# Mutating an antibody Fv against a Haliea DUF1330 protein

The target was a DUF1330 domain-containing protein from Haliea sp. SAOS-164, possibly just one domain of it. Its binding site was largely helical, bordered by strand and loop residues.

Target sequence: MRWPPGRDWWFNNMREKCQFLTAVQSNVPYVTERYPEARMTAYVIVDNDVIDPEPYREYLRLITPTVERYGGRYLVRAGRIHLHDTDWAPGRMVVIAFDDAAAARRWVEAEDVAPIHAMRRRHAHSRLVVIEGVDVAGDEPGVEGAA

Starting Fv, heavy chain (HC) and light chain (LC): VH: QVQLQQSDAELVKPGASVKISCKASGYTFPANYLHWVKQKPEQGLEWIGYISNFLGTTKYNEKFKGKATLTADKSSSTAYMQLNSLTSEDSAVYFCKMNSYGYWGQGTTLTVSS VL: DIVMTQSQKFMSTSLGNRVSVTCKASQNVEKYVAWFQQKPGQSPKTLIYSATNRQSGVPDRFTGSGSGTDFTLTINNVQSEDLAEYFCQQLYSSPYTFGGGTKLEIK

The site comprised Asp49 and Val50 in a strand, Ile51 and Asp52 in a loop, helical residues from Pro53 to Leu62 and from Pro115 to His123, and His125 in a strand. Numbering is sequential along each chain, and residues without an HC or LC label belong to the target.

All structures and binding effects here came from computation rather than experiment. Each mutant was compared with the parent, the best design up to that point.

## HC Pro30Ile / LC Tyr32Asn / LC Ser94Asp

HC Pro30Ile/LC Tyr32Asn/LC Ser94Asp was predicted to be severely damaging, with no reliable binding pose. In the parent, HC Pro30 grazed the target, LC Tyr32 rested on Val50, Ile51 and Pro53, and the LC Ser94 backbone hydrogen-bonded to Glu54. Losing the aromatic ring or placing an acid near Glu54 could each have contributed.

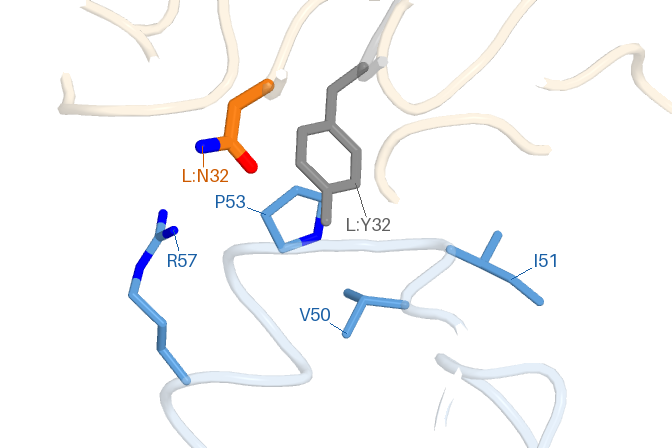
LC Tyr32Asn near Val50, Ile51, Pro53 and Arg57, with the old side chain gray, the new one orange and target residues blue. Here and below, any dashes link polar atoms that lie close in one sampled model; the description keeps to bonds found in a majority of the models.

## HC Ser100Asp / LC Leu91Phe / LC Tyr92Pro

Computed binding went down sharply with HC Ser100Asp/LC Leu91Phe/LC Tyr92Pro, and the complex could not be modelled confidently. HC Ser100 in CDR-H3 had hydrogen-bonded to Asp52, which an aspartate might repel. The CDR-L3 positions had only brushed the target around Pro53, but proline may have distorted that loop.

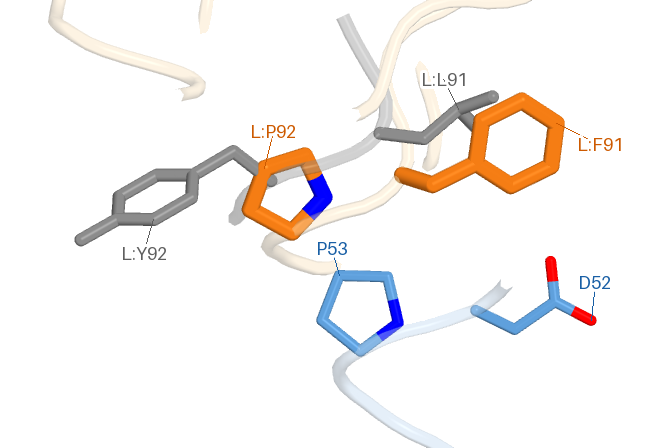
LC Tyr92Pro and LC Leu91Phe beside Asp52 and Pro53.

## LC Glu30Asn

LC Glu30Asn was predicted to be harmless but brought no gain, so the parent stayed. Neither side chain at this CDR-L1 position held a lasting target contact, which probably explained why removing the charge mattered little.

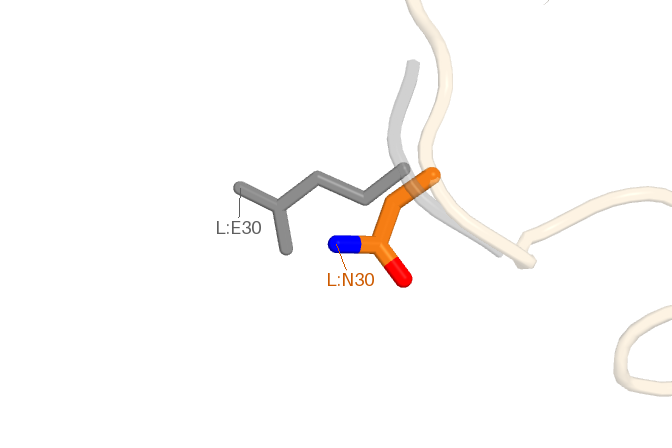
LC Glu30Asn, with no target residue close enough to be drawn.

## HC Pro30Leu

HC Pro30Leu left computed binding about level and was not kept. Leucine gave up the proline's faint contact with Ala118 and Arg122, and neighbouring HC Ala31 came off Met119. These contacts at the edge of CDR-H1 apparently contributed little.

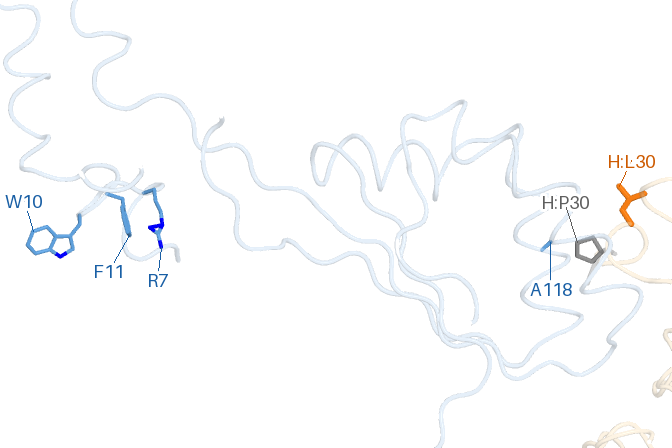
HC Pro30Leu with Arg7, Trp10, Phe11 and Ala118.

## LC Tyr49His

LC Tyr49His was predicted to diminish binding. This framework tyrosine had lain against Ile51 and His125 and hydrogen-bonded to the latter. Histidine retained only the Ile51 contact, suggesting that reaching His125 took tyrosine's length and hydroxyl.

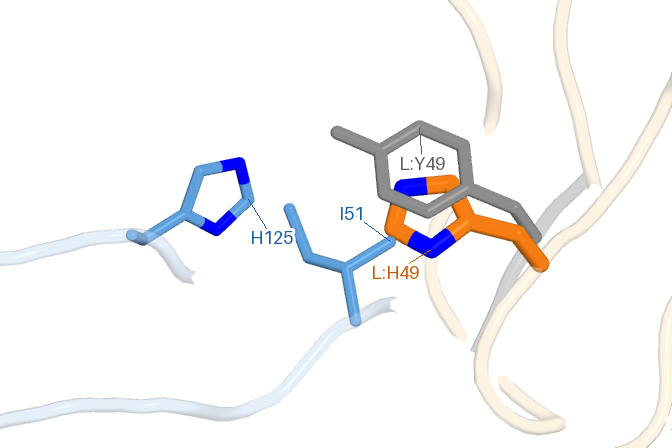
LC Tyr49His next to Ile51 and His125.

## LC Tyr92Leu

LC Tyr92Leu was predicted to be helpful, and the mutant became the parent. Like tyrosine, leucine only skimmed Pro53 and Glu54, and it no longer reached Arg57. Elsewhere, HC Tyr50 gained a hydrogen bond to Glu54. The benefit may have been indirect, with less bulk in CDR-L3 letting the chains settle around that glutamate.

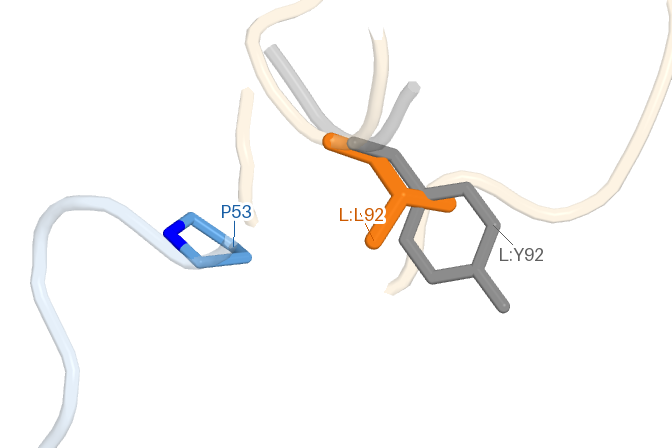
LC Tyr92Leu beside Pro53.

## HC Leu55Gly / HC Ser100Asn / LC Tyr49Pro

HC Leu55Gly/HC Ser100Asn/LC Tyr49Pro was predicted to be highly damaging, and no dependable pose emerged. The mutations replaced a leucine lying against Glu58 and Leu62 along with hydrogen-bond partners of Asp52 and His125. Proline might also have strained the framework, though no single cause was isolated.

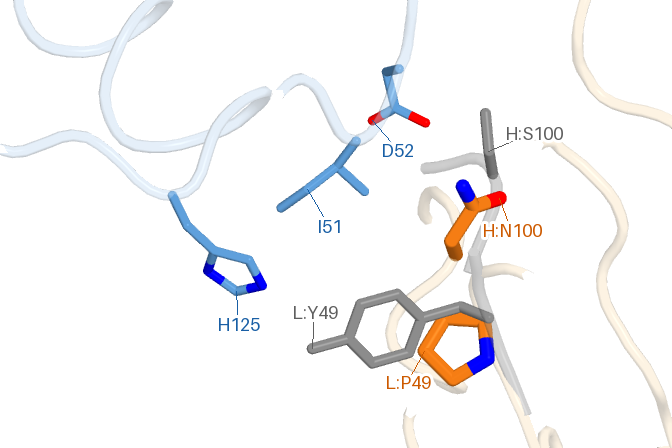
HC Ser100Asn and LC Tyr49Pro overlaid on the parent's pose, with Ile51, Asp52 and His125.

## HC Lys59Gly

With HC Lys59Gly, computed binding fell steeply. The CDR-H2 lysine had formed a salt bridge with Glu54, whereas glycine made no stable contact. LC Ser94 also lost its hydrogen bonds to Glu54, and new packing by HC Tyr50 did not compensate. The lysine probably helped organize the polar groups around this carboxylate.

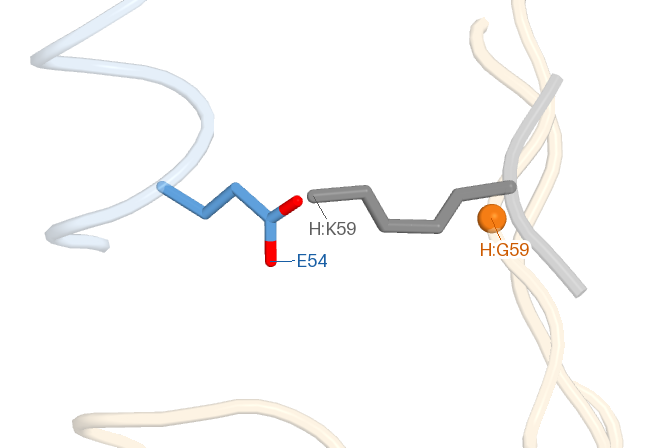
HC Lys59Gly near Glu54.

## HC Asn32Asp / HC Leu55Ile

HC Asn32Asp/HC Leu55Ile was predicted to boost binding and was carried forward. In CDR-H1, a hydrogen bond to Arg122 became a salt bridge with added packing, a natural match for an arginine. HC Ile55 kept the leucine's contact with Leu62 but not with Glu58.

HC Phe54 gained packing on Leu62 and Ile116, and HC Asn99 a hydrogen bond to Asp52. Meanwhile, HC Tyr33 left His123, HC Tyr101 left Asp52, and LC Ser94 lost its side-chain bond to Glu54. The salt bridge was a plausible source of the gain, but neither mutation was tested alone.

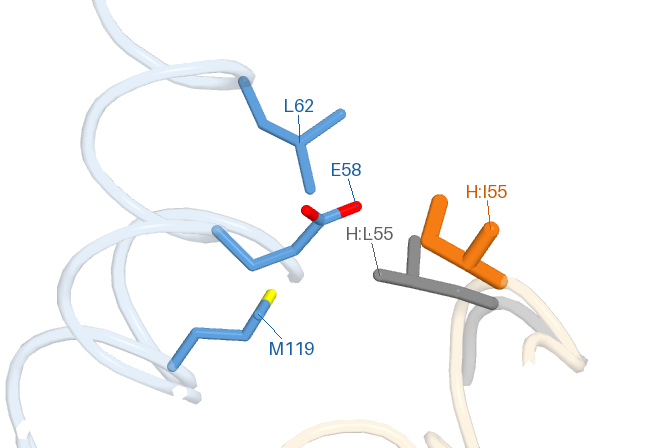
HC Leu55Ile among Glu58, Leu62 and Met119.

## HC Phe54Leu / HC Asn99Ser / LC Tyr96Asn

Computed binding went up with HC Phe54Leu/HC Asn99Ser/LC Tyr96Asn, which became the new parent. HC Leu54 kept Pro115 but gave up Leu62, Ile116 and Met119. HC Ser99 made only glancing contacts where asparagine had bonded to Asp52 and packed on His123. LC Asn96 preserved the hydrogen bond to Glu54 without the ring's packing.

Glu54 gained packing from HC Tyr50 and a side-chain bond from LC Ser94 but lost the HC Lys59 salt bridge, and HC Ala31 left Met119. Smaller side chains may have eased the fit, although the contacts did not clearly explain the improvement.

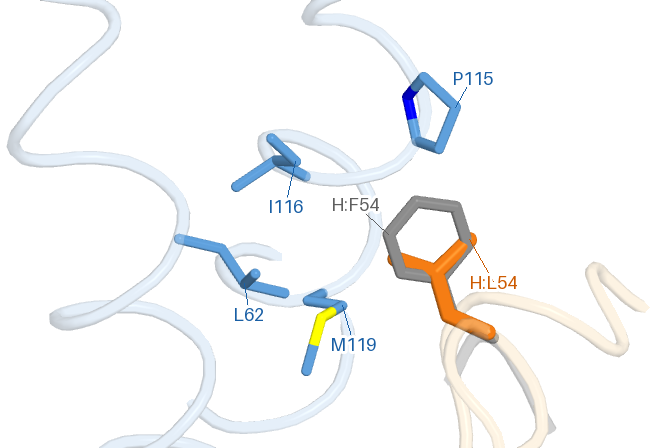
HC Phe54Leu with Leu62, Pro115, Ile116 and Met119.

## HC Tyr33Ile / LC Leu91Phe

HC Tyr33Ile/LC Leu91Phe was predicted to be very harmful. The CDR-H1 tyrosine had spanned Glu54, Pro55 and Glu58, while isoleucine reached only Pro55. HC Tyr50 lost its bond to Glu54, HC Ile55 its packing on Glu58, and the HC Ser100 backbone its bond to Asp52. New contacts, including LC Phe91 on Pro53, did not make up the difference. Either the missing ring or the added CDR-L3 bulk could have shifted the fit.

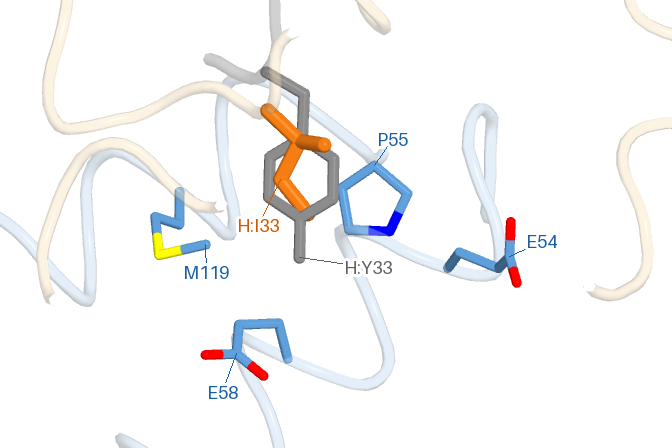
HC Tyr33Ile with Glu54, Pro55, Glu58 and Met119.

## LC Ser94Leu

Computed binding went down with LC Ser94Leu. This CDR-L3 serine had hydrogen-bonded to Glu54 through both backbone and hydroxyl. Leucine merely leaned on the glutamate, and LC Asn96 lost its bond as well. Nonpolar contact was apparently a poor substitute beside a carboxylate.

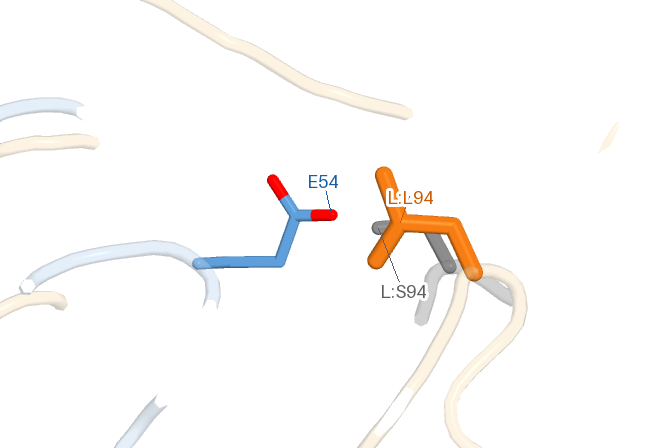
LC Ser94Leu against Glu54.

## LC Leu92Asn

LC Leu92Asn was predicted to be tolerated, with no advantage over the parent, which was retained. Asparagine brushed Pro53 and Glu54 as leucine had, and also Arg57. This suggested that the earlier gain here came from shedding tyrosine's bulk more than from leucine's hydrophobicity.

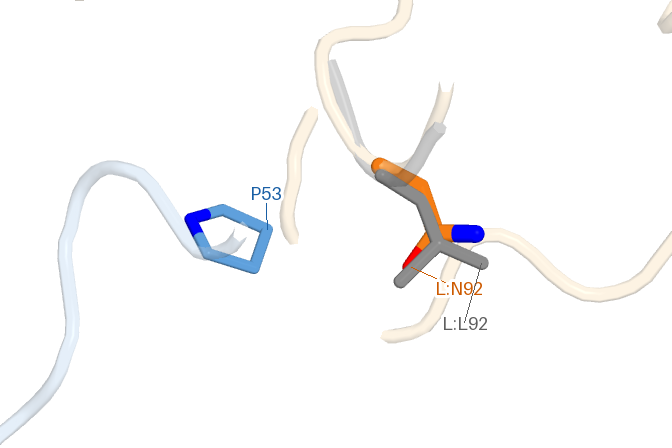
LC Leu92Asn beside Pro53.

## HC Ala31Trp / HC Asp32Leu / LC Tyr32Arg

HC Ala31Trp/HC Asp32Leu/LC Tyr32Arg was predicted to diminish binding greatly, leaving no trustworthy pose. Tryptophan replaced a small residue that sat on Ala118 and bonded through its backbone to His123. Leucine could not form the Arg122 salt bridge, and arginine put a charge where a ring had covered Val50, Ile51 and Pro53. Any of these could have been responsible.

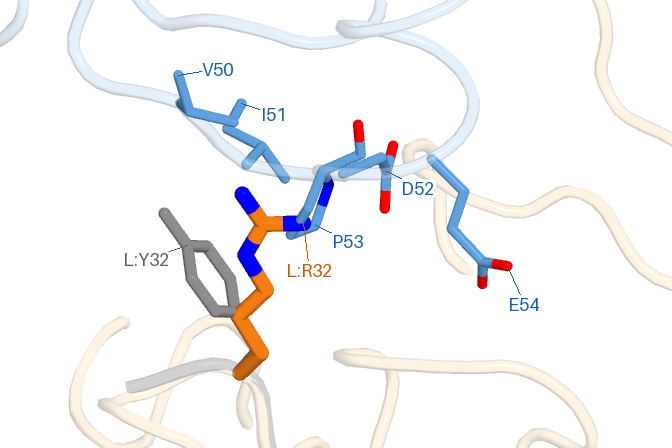
LC Tyr32Arg superimposed on the parent's pose, with Val50, Ile51, Asp52, Pro53 and Glu54.

## HC Ser100Ala / HC Gly102Leu

The CDR-H3 pair HC Ser100Ala/HC Gly102Leu was predicted to be harmful. Alanine kept the backbone bond to Asp52 and packed on Arg122, but lacked the hydroxyl that had also bonded to Asp52. Leucine lost the glycine's slight contact with Arg122. Although HC Ser99 picked up a bond to Asp52, HC Tyr101 lost its bonds to Arg122, and HC Asp32 came close to the like-charged Asp52. Together, the mutations seemed to have rearranged the loop.

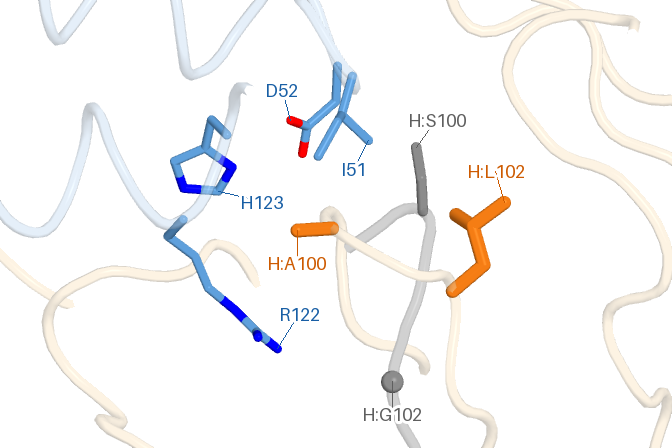
HC Ser100Ala and HC Gly102Leu near Ile51, Asp52, Arg122 and His123.

## HC Tyr33Trp / HC Ser52Thr / LC Ser94Thr

Computed binding dropped heavily with HC Tyr33Trp/HC Ser52Thr/LC Ser94Thr. Tryptophan still covered Glu54, Pro55 and Glu58, but HC Thr52 lost the serine's light touch on Glu58, and LC Thr94 kept only the backbone bond to Glu54. HC Tyr50 came away from Glu54, and HC Ile55 from Glu58. The larger side chains may jointly have displaced their neighbours.

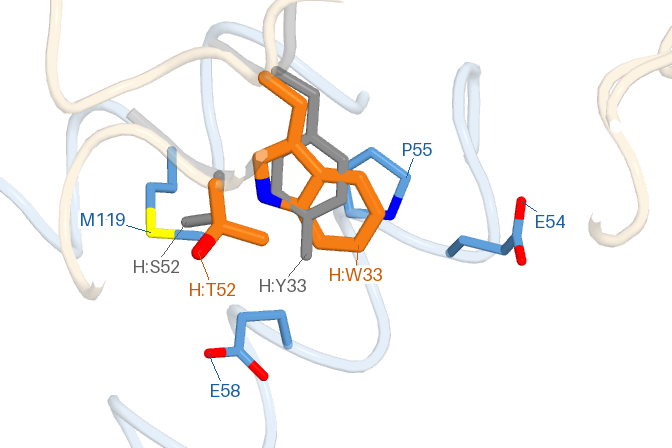
HC Tyr33Trp and HC Ser52Thr with Glu54, Pro55, Glu58 and Met119.

## LC Ser50Asn

LC Ser50Asn made little difference to computed binding and was not adopted. The CDR-L2 serine had hardly reached Val50 and Ile51, whereas asparagine packed on Ile51 and hydrogen-bonded to its backbone. Why these added contacts brought no gain was unclear.

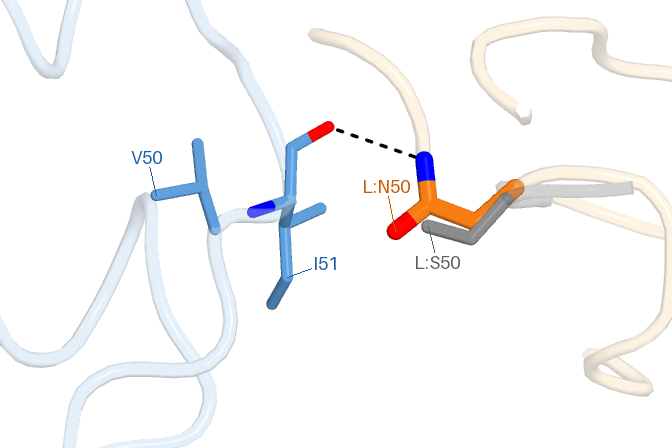
LC Ser50Asn beside Val50 and Ile51.

## The final design and what the target favored

The best design carried HC Asn32Asp/Phe54Leu/Leu55Ile/Asn99Ser and LC Tyr92Leu/Tyr96Asn. Its computed binding was far above that of the starting Fv, and its interface was modelled with confidence.

Final Fv sequence: VH: QVQLQQSDAELVKPGASVKISCKASGYTFPADYLHWVKQKPEQGLEWIGYISNLIGTTKYNEKFKGKATLTADKSSSTAYMQLNSLTSEDSAVYFCKMSSYGYWGQGTTLTVSS VL: DIVMTQSQKFMSTSLGNRVSVTCKASQNVEKYVAWFQQKPGQSPKTLIYSATNRQSGVPDRFTGSGSGTDFTLTINNVQSEDLAEYFCQQLLSSPNTFGGGTKLEIK

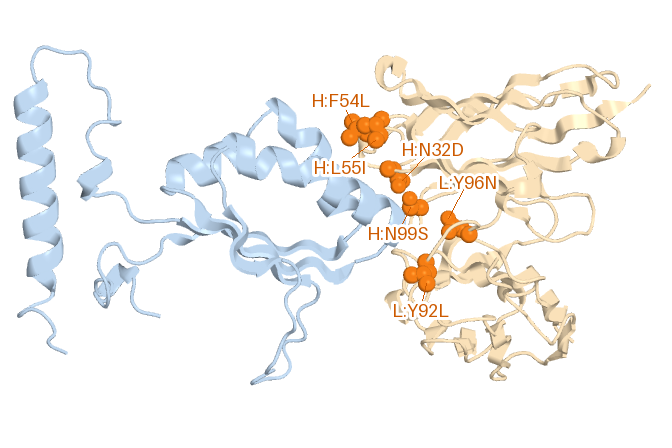
The final complex, with the target pale blue, the binder pale orange and side chains that differ from the start as orange spheres.

The predictions favored polar partners for the target's charges. Glu54 was held by HC Tyr50, LC Ser94 and LC Asn96, and HC Lys59 appeared worth keeping even though its salt bridge did not persist. Asp52 paired with the HC Ser100 hydroxyl and backbone, Arg122 with the acidic HC Asp32 and with HC Tyr101, and Asp49 with the basic LC Lys31.

Tyrosines suited the broader surfaces: LC Tyr32 over Val50, Ile51 and Pro53, LC Tyr49 at Ile51 and His125, and HC Tyr33 along Glu54, Pro55 and Glu58. Of these, only LC Tyr49 was mutated alone. Aliphatic residues served at HC Ala31, HC Leu54 and HC Ile55, against Ala118, Pro115 and Glu58 respectively, while LC position 92 did well with medium-sized leucine or asparagine.

The predictions argued against shortening LC Tyr49, removing the HC Lys59 side chain or putting a bulky nonpolar residue at LC position 94. With less certainty, since the evidence came from combined mutations, they also disfavored acids facing Asp52 or Glu54, prolines at LC positions 49 and 92, and added bulk at HC positions 31, 33 and 102 or LC position 91.